Client: A tyrosine on one strand of my target sits against the antibody's third heavy-chain loop, and I want to understand the site around it. The target is the putative tail fiber protein gp53-like C-terminal domain-containing protein from Fusobacterium mortiferum, possibly just one domain of it.

Target sequence: MDNLIRINSDINTNILIKTGIFNSKVASGEENTIFFETPFPYKCIAVLVVDSGTSGVAITSWKIHATPTRTSFRAYYTNVQGNASSPYLTYLAIGY

Starting antibody Fv: VH: QVQLVQSGGEVKKPGASVKVSCKASGYPIEEGDISWVRQAPGQGLEWMGWIDPGDGETKYAQKVQGRVSMTIDTHTSTANMELRSLRSDDTAVYYCAKLKFYGYGYEGGYFMDVWGQGTTVTVSS VL: DVVMTQSPLSLPVTLGQPASISCRSSQSLLIGGGVNILSWFQQRPGQSPRRLIYKASIRDSGVPDRFSGSGSGTDFTLKISRVEAEDVGVYYCMQGLQEPLTFGGGTKVEIK

Predicted starting complex, target first:
């Protein structure tokens, strides 16, 4: 699924895409703050996340909490099947 | 260690404004919302509102709506609360508190895990 | 708004005896996973509030084990198994599930 991002920018605005993998070290339901490797210059528009956790042992659902910042976003997981101890998420963030 | 350190007490006249600051240390201030709570002399705790460090979104208690402004400066790790058009019944100790969110699916709520030391504001003629 | 009702308002106790404080909410505070969005705070004379219990029953770090919380949904209890002199103060419950966040009216614990 691509081409869903409509870039409506002035000639002086660059759209940036940042990706990463995060390993949670807190219990399910507890909030994680996930920092971008480098901040967006101006604003983070959106963050999408997916469970990229361990195969076959536990299945999690991740939800973003609050509005992303230039530097970070906040998220927590809920166990759907099994009990994850240190699940992973993969994120895609878009901003400028 | 996580701390919230507030500005010093103030004496104000009715009609004036007061600004109380709350400096966070031991954690990045963007990791949680800041809530403000006040306590009139001999009374219970009254929630005044909160601010989201992400987009500066605020929610204010109805009793102070229109007279209060809350801000966060992430560079100085400082939250501020300004209360305008002071009245004698605004005399209280004002606290900042760190919110911590807990979620399950699409449900969730807040806990207050760290409190500032309090700032006494006295409004007298 | 969610109304939080505490009882009693004043609780004189004898040192070494148990104390029990009730908190009732006008709406359920239970969410999925069996978690209640309910906290208990202690305010000693002249001090800021200190969290004792969160999620209705989990004791905060550094809180003595004589404090315990129980209950679910709308009815909650804070217990002190053996009251000590340092336990004098006002105790508040708080719900964090719905805005505005609301507190109980407080229970003043004092030594008789």
């Amino acid at each position: 699924m691509d081409n869903l991002i409509r870039i409506n920018s002035d000639i002086n605005t660059n759209i940036l895409i940042k990706t990463g993998i995060f390993n949670s070290k807190v219990a399910s339901g507890e909030e994680n703050t996930i920092f971008f490797e480098t901040p967006f210059p101006y604003k983070c528009i959106a963050v999408l996340v997916v469970d990229s956790g361990t195969s076959g042992v536990a299945i999690t659902s991740w939800k973003i909490h609050a509005t992303p910042t230039r530097t970070s976003f906040r998220a927590y997981y809920t166990n759907v099947q099994g009990n994850a101890s240190s699940p992973y998420l993969t994120y895609l963030a878009i901003g400028y | 260690q996580v701390q919230l350190v507030q500005s010093g007490g103030e004496v104000k006249k009715p009609g004036a404004s007061v600004k109380v600051s709350c400096k966070a240390s031991g954690y990045p201030i963007e990791e949680g919302d800041i809530s403000w709570v006040r306590q009139a002399p001999g009374q219970g705790l009254e929630w005044m509102g909160w601010i989201d460090p992400g987009d500066g979104e605020t929610k204010y208690a109805q009793k102070v709506q229109g007279r209060v402004s809350m801000t966060i400066d992430t560079h100085t790790s400082t939250a501020n609360m300004e209360l305008r058009s002071l009245r004698s019944d605004d005399t209280a100790v004002y606290y900042c508190a760190k919110l911590k969110f807990y979620g399950y699916g699409y449900e969730g709520g807040y806990f207050m895990d760290v409190w500032g030391q309090g700032t006494t504001v006295t409004v007298s003629s | 708004d969610v109304v939080m009702t505490q009882s009693p308002l004043s609780l004189p106790v004898t040192l070494g005896q148990p104390a029990s404080i009730s908190c009732r909410s006008s709406q359920s505070l239970l969410i999925g996973g069996g978690v209640n969005i309910l906290s208990w705070f202690q305010q000693r004379p002249g001090q800021s509030p200190r969290r004792l219990i969160y999620k209705a029953s989990i004791r905060d770090s550094g809180v003595p084990d004589r404090f315990s919380g129980s209950g679910s949904g709308t009815d909650f209890t804070l217990k002190i198994s053996r009251v000590e002199a340092e336990d004098v103060g006002v105790y508040y419950c708080m719900q964090g599930l719905q805005e505005p966040l609301t507190f109980g009216g407080g229970t003043k614990v004092e030594i008789k």

Consultant: All structures and binding effects here are computed predictions, not measurements. H: and L: mark the antibody's heavy and light chains, and unprefixed residues are the target's. Numbering runs sequentially along each chain, without an antibody scheme.

Client: I'd welcome your opinion on whether H: tyrosine 106 to aspartate pushes affinity up or down.

Consultant: Up, by prediction, and this mutant becomes the working design. In CDR-H3, the tyrosine lies against Lys63, whereas the aspartate only grazes Lys63 and Tyr76. H:Phe101 also gains contact with Glu31. A negative charge near the lysine may help, although no salt bridge appears.

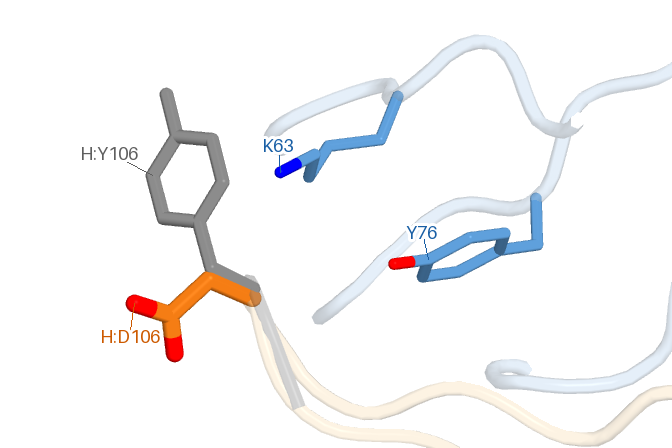
H: tyrosine 106 to aspartate, with the old side chain gray, the new one orange, and the target's Lys63 and Tyr76 blue. These views use one predicted model apiece and draw its polar contacts as dashes; a bond that most other predictions lack is treated as absent in the text.

Client: If the working design acquires H: glycine 105 to asparagine, which way does binding move?

Consultant: Probably nowhere; the prediction is flat, so glycine stays. Both residues hydrogen-bond to Tyr76 and Thr78 through the CDR-H3 backbone. The asparagine also bonds to Ser61 and rests on Thr78, without evident benefit.

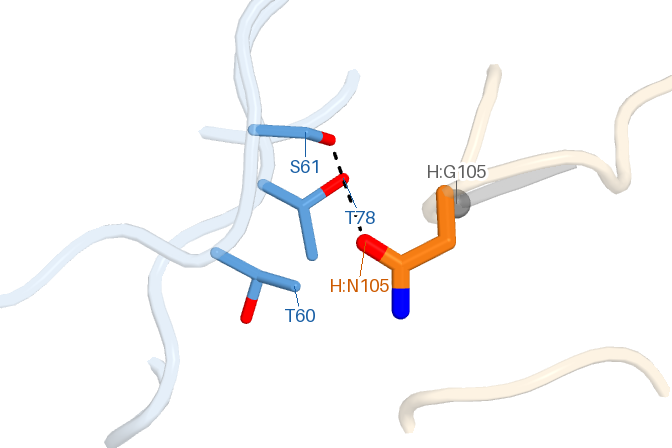
H: glycine 105 to asparagine, beside the target's Thr60, Ser61 and Thr78.

Client: What's the effect of H: phenylalanine 101 to histidine on binding?

Consultant: Neutral, as modelled, and it isn't adopted. Either ring at this CDR-H3 position lies against His65 and Tyr76, which may be why they are interchangeable. The Glu31 contact goes, while H:Tyr102 gains a hydrogen bond to the Ser28 backbone.

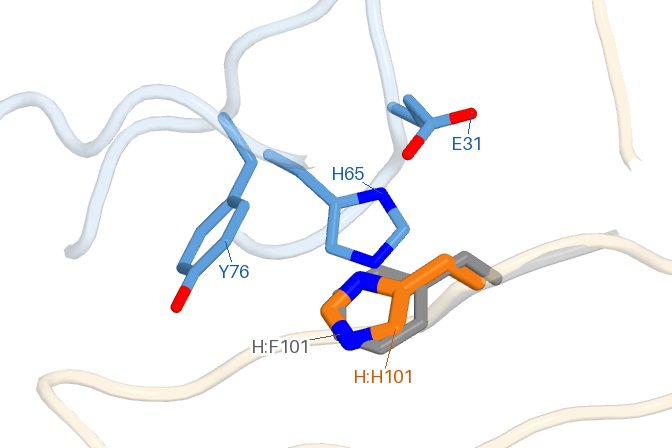
H: phenylalanine 101 to histidine, with the target's Glu31, His65 and Tyr76.

Client: Does H: aspartate 55 to glutamate strengthen the hold on the target?

Consultant: No, predicted binding stays roughly where it is. In the working design this CDR-H2 aspartate only brushes Thr67. The longer glutamate settles against it and reaches Lys43 for a salt bridge, while H:Glu30 gains contact with Thr69 and a hydrogen bond to Thr71. These additions bring no clear advantage, so aspartate remains.

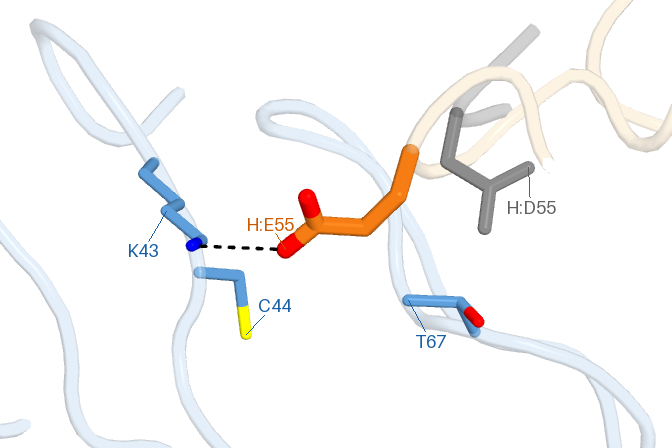
H: aspartate 55 to glutamate, near the target's Lys43, Cys44 and Thr67.

Client: In your opinion, does H: glycine 103 to glutamine push affinity up or down?

Consultant: Down, and the predicted drop is large, so glycine stays. Its backbone hydrogen-bonds to that of Gly29, bringing CDR-H3 close to the target. The mutant cannot be placed reliably, leaving no new contacts to interpret. My inference is that this close approach needs glycine's small size or unusual backbone freedom.

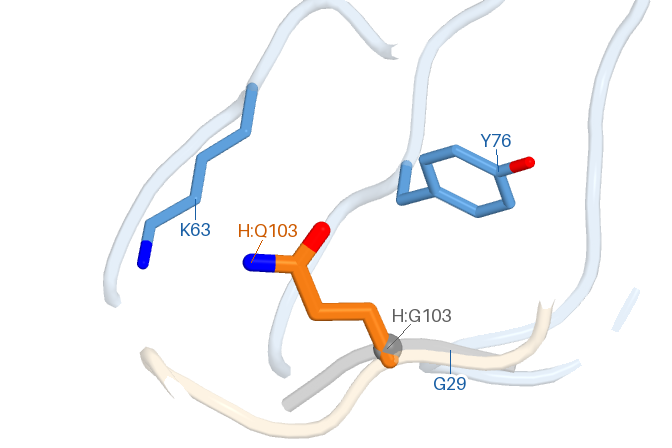
H: glycine 103 to glutamine, with the target's Gly29, Lys63 and Tyr76.

Client: Suppose the working design takes H: aspartate 33 to threonine. Where does binding go?

Consultant: It's expected to stay level, and the replacement is set aside. The CDR-H1 aspartate forms a salt bridge with Arg74, which threonine hardly reaches. H:Phe101 also loses Glu31, but H:Glu30 picks up Thr69 and a hydrogen bond to Thr71. Either those gains compensate or the bridge contributes little.

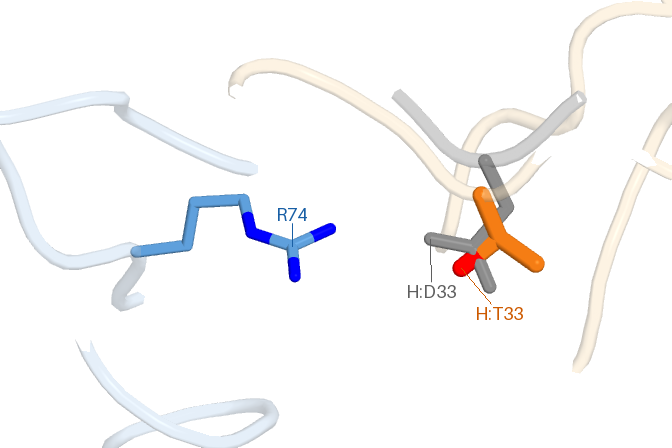
H: aspartate 33 to threonine, beside the target's Arg74.

Client: What's the effect of H: aspartate 52 to glutamate?

Consultant: Positive, by prediction, so it joins H:Asp106 in the working design. This CDR-H2 residue gives up its salt bridge with Arg74 to lie against Ala66 and hydrogen-bond to both the backbone and side chain of Thr67. The extra methylene plausibly lets the carboxylate reach that loop. H:Pro53 and H:Glu30 also gain contact with Thr69, and H:Glu30 bonds to Thr71, while H:Phe101 loses Glu31.

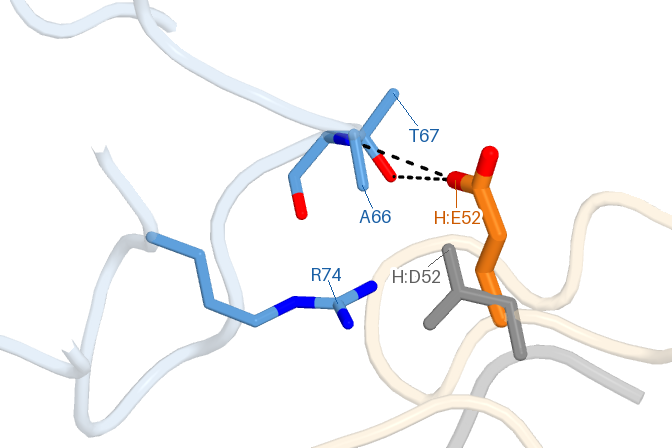
H: aspartate 52 to glutamate, with the target's Ala66, Thr67 and Arg74.

Client: Does H: tyrosine 102 to phenylalanine tighten the antibody's grip?

Consultant: No, computed binding is about the same, and tyrosine is retained. Both rings rest on Gly29 and Glu30 from CDR-H3, suggesting that the hydroxyl adds little against this target loop.

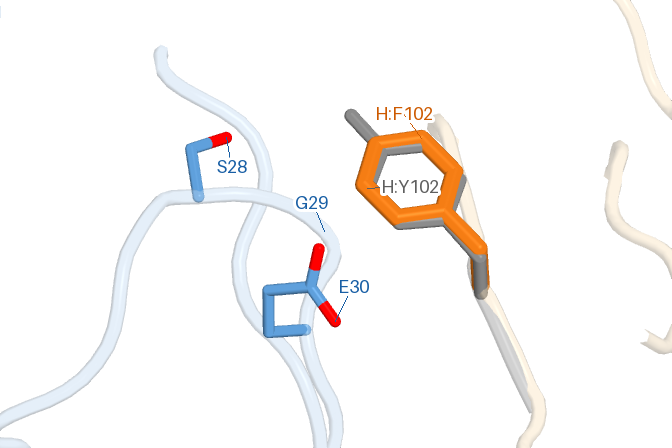
H: tyrosine 102 to phenylalanine, alongside the target's Ser28, Gly29 and Glu30.

Client: I'd like your view on whether H: glycine 105 to aspartate raises or lowers affinity.

Consultant: Neither, it seems from the prediction, so the working design stands. The backbone bonds to Tyr76 and Thr78 persist. Aspartate adds contact with Thr60 and Thr78 and a hydrogen bond to Ser61, while H:Glu30 loses Phe35. The new bond may merely repay the cost of stripping water from a polar group.

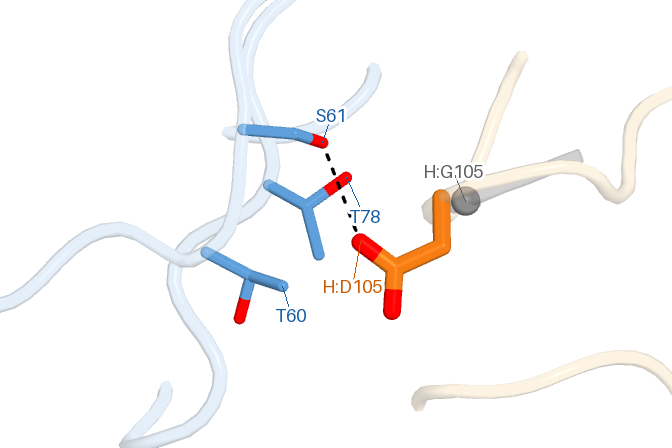
H: glycine 105 to aspartate, near the target's Thr60, Ser61 and Thr78.

Client: If we give the working design H: glycine 32 to serine, which direction does binding take?

Consultant: Probably none; it's modelled as flat, and glycine stays. Either residue at this CDR-H1 position only skims Arg74, so the added hydroxyl seems to fit without finding a target partner.

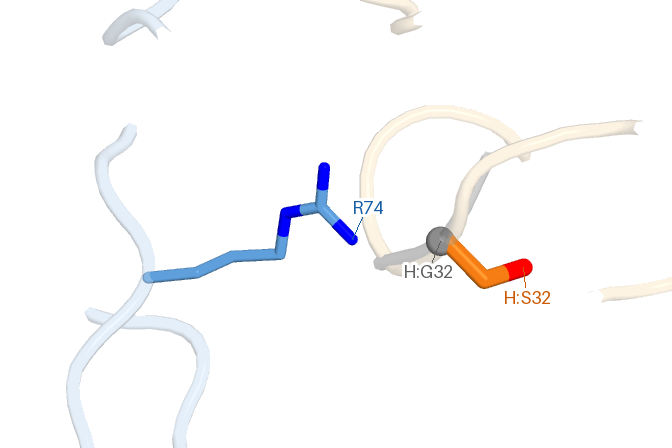
H: glycine 32 to serine, with the target's Arg74.

Client: How does H: glutamate 31 to threonine affect binding?

Consultant: Neutral is the prediction, so it isn't carried forward. Threonine keeps this CDR-H1 position against Thr33 and also meets Phe35. Elsewhere, H:Glu30 loses Phe35, H:Pro53 loses Thr69, and H:Glu52 loses its bond to the Thr67 side chain. The local gain may offset those losses.

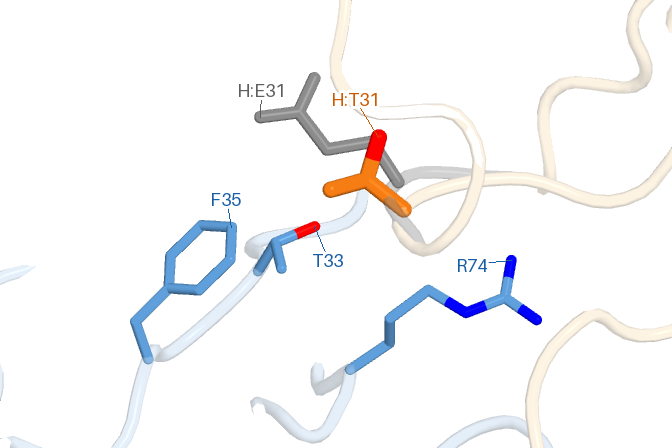
H: glutamate 31 to threonine, beside the target's Thr33, Phe35 and Arg74.

Client: Does L: lysine 55 to arginine strengthen binding?

Consultant: No, it's expected to stay much the same, and lysine remains. This CDR-L2 lysine forms a salt bridge with the target's Glu30. Arginine keeps the charge but makes only glancing contact, so that exact pairing appears dispensable.

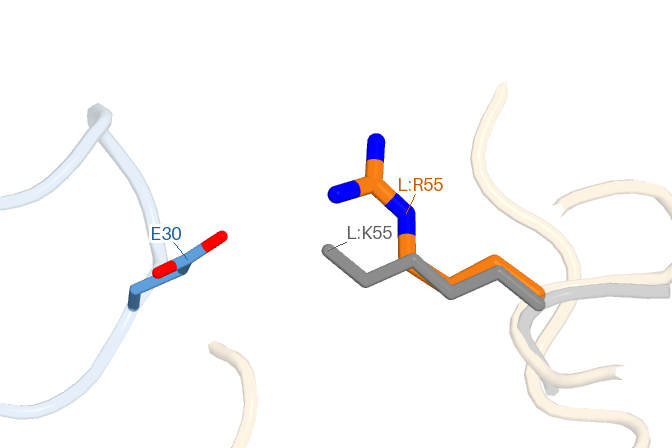
L: lysine 55 to arginine, next to the target's Glu30.

Client: Would you say H: glycine 105 to valine sends affinity up or down?

Consultant: Neither direction, as computed, so glycine is kept. Valine preserves the backbone bonds to Tyr76 and Thr78 and leans on Thr78. With amide, acidic and hydrophobic side chains all faring like glycine, I infer that the backbone does the work here.

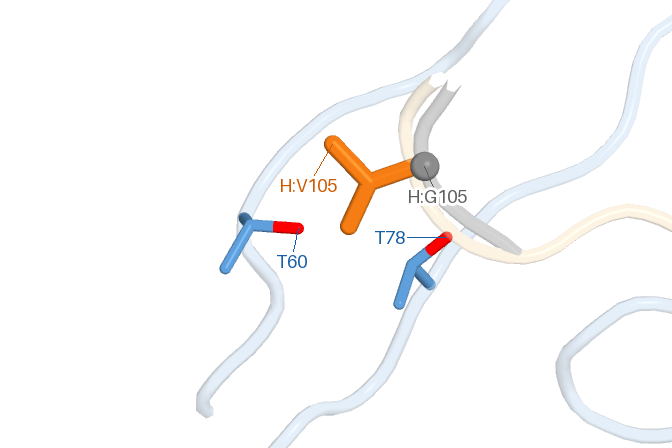
H: glycine 105 to valine, with the target's Thr60 and Thr78.

Client: Imagine the working design with H: phenylalanine 101 to asparagine. Which way does binding move?

Consultant: Downward, the prediction says, so phenylalanine stays. Its ring spans His65 and Tyr76, whereas asparagine keeps only His65. H:Glu52 also loses its bond to the Thr67 side chain. Since histidine holds both ring contacts at no apparent cost, an aromatic side chain reaching Tyr76 probably matters.

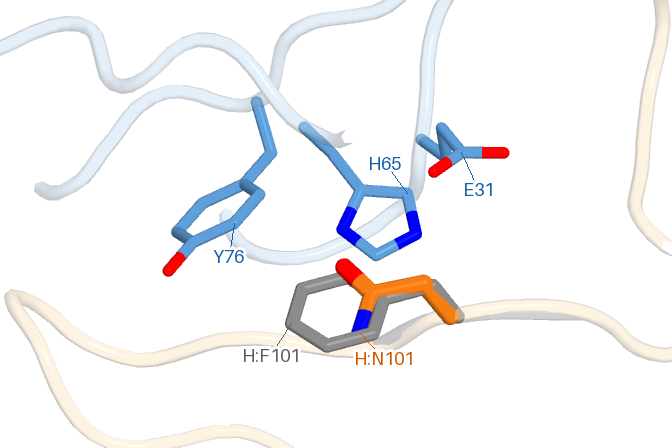
H: phenylalanine 101 to asparagine, near the target's Glu31, His65 and Tyr76.

Client: What's your verdict on H: glycine 54 to leucine?

Consultant: Negative for predicted binding, and it's dropped. The CDR-H2 glycine sits lightly against Thr67, Pro68 and Thr69. Leucine presses on Thr69, but H:Pro28 loses Phe35, and H:Glu30 loses Thr69 and its bond to Thr71. The bulk seems to shift the antibody, and a new salt bridge from H:Lys100 to the target's Glu30 doesn't make up for it.

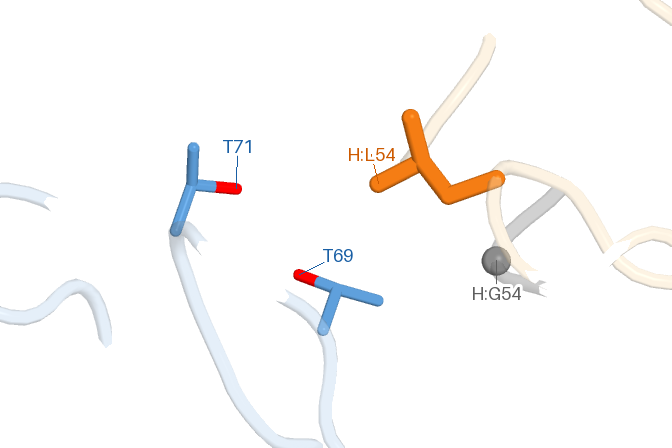
H: glycine 54 to leucine, with the old binder overlaid on the new pose beside the target's Thr69 and Thr71.

Client: Does H: tyrosine 110 to threonine make the antibody hold on more firmly?

Consultant: No, modelled binding is roughly unchanged, and tyrosine stays. This CDR-H3 tyrosine rests on His65 and hydrogen-bonds to it. Threonine has no lasting target contact, and H:Pro53 loses Thr69 too. The contacts don't explain why this costs so little.

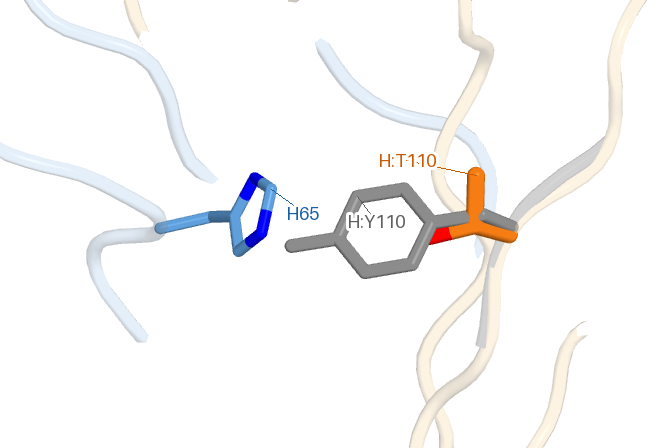
H: tyrosine 110 to threonine, beside the target's His65.

Client: Which design comes out best overall?

Consultant: The one combining H: tyrosine 106 to aspartate with H: aspartate 52 to glutamate. It is predicted to bind far better than the starting antibody, and its interface is modelled with confidence.

Final sequence: VH: QVQLVQSGGEVKKPGASVKVSCKASGYPIEEGDISWVRQAPGQGLEWMGWIEPGDGETKYAQKVQGRVSMTIDTHTSTANMELRSLRSDDTAVYYCAKLKFYGYGDEGGYFMDVWGQGTTVTVSS VL: DVVMTQSPLSLPVTLGQPASISCRSSQSLLIGGGVNILSWFQQRPGQSPRRLIYKASIRDSGVPDRFSGSGSGTDFTLKISRVEAEDVGVYYCMQGLQEPLTFGGGTKVEIK

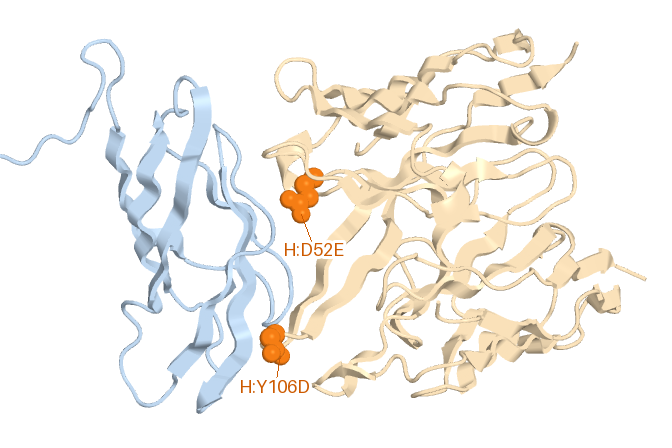
The whole final complex, with the target pale blue, the binder pale orange, and side chains that differ from the start as orange spheres.

Client: So what does this target want from a binder?

Consultant: In CDR-H3, the predictions favor an aromatic ring at H:101 against His65 and Tyr76, glycine at H:103 against the Gly29 backbone, and aspartate over tyrosine at H:106 near Lys63. H:105 bonds to Tyr76 and Thr78 through its backbone and accepts varied side chains. In CDR-H2, they favor glutamate at H:52, long enough to reach Ala66 and Thr67, with glycine at H:54 beside the same target loop.

They argue against bulk at H:103 or H:54, and against trading the H:101 ring for a small amide. The salt bridges from H:Asp33 and L:Lys55 and the ring of H:Tyr110 each look replaceable, though only single replacements support that. Extra contacts at H:55 or H:105 bring no predicted gain, so avoid judging a design by added contacts alone.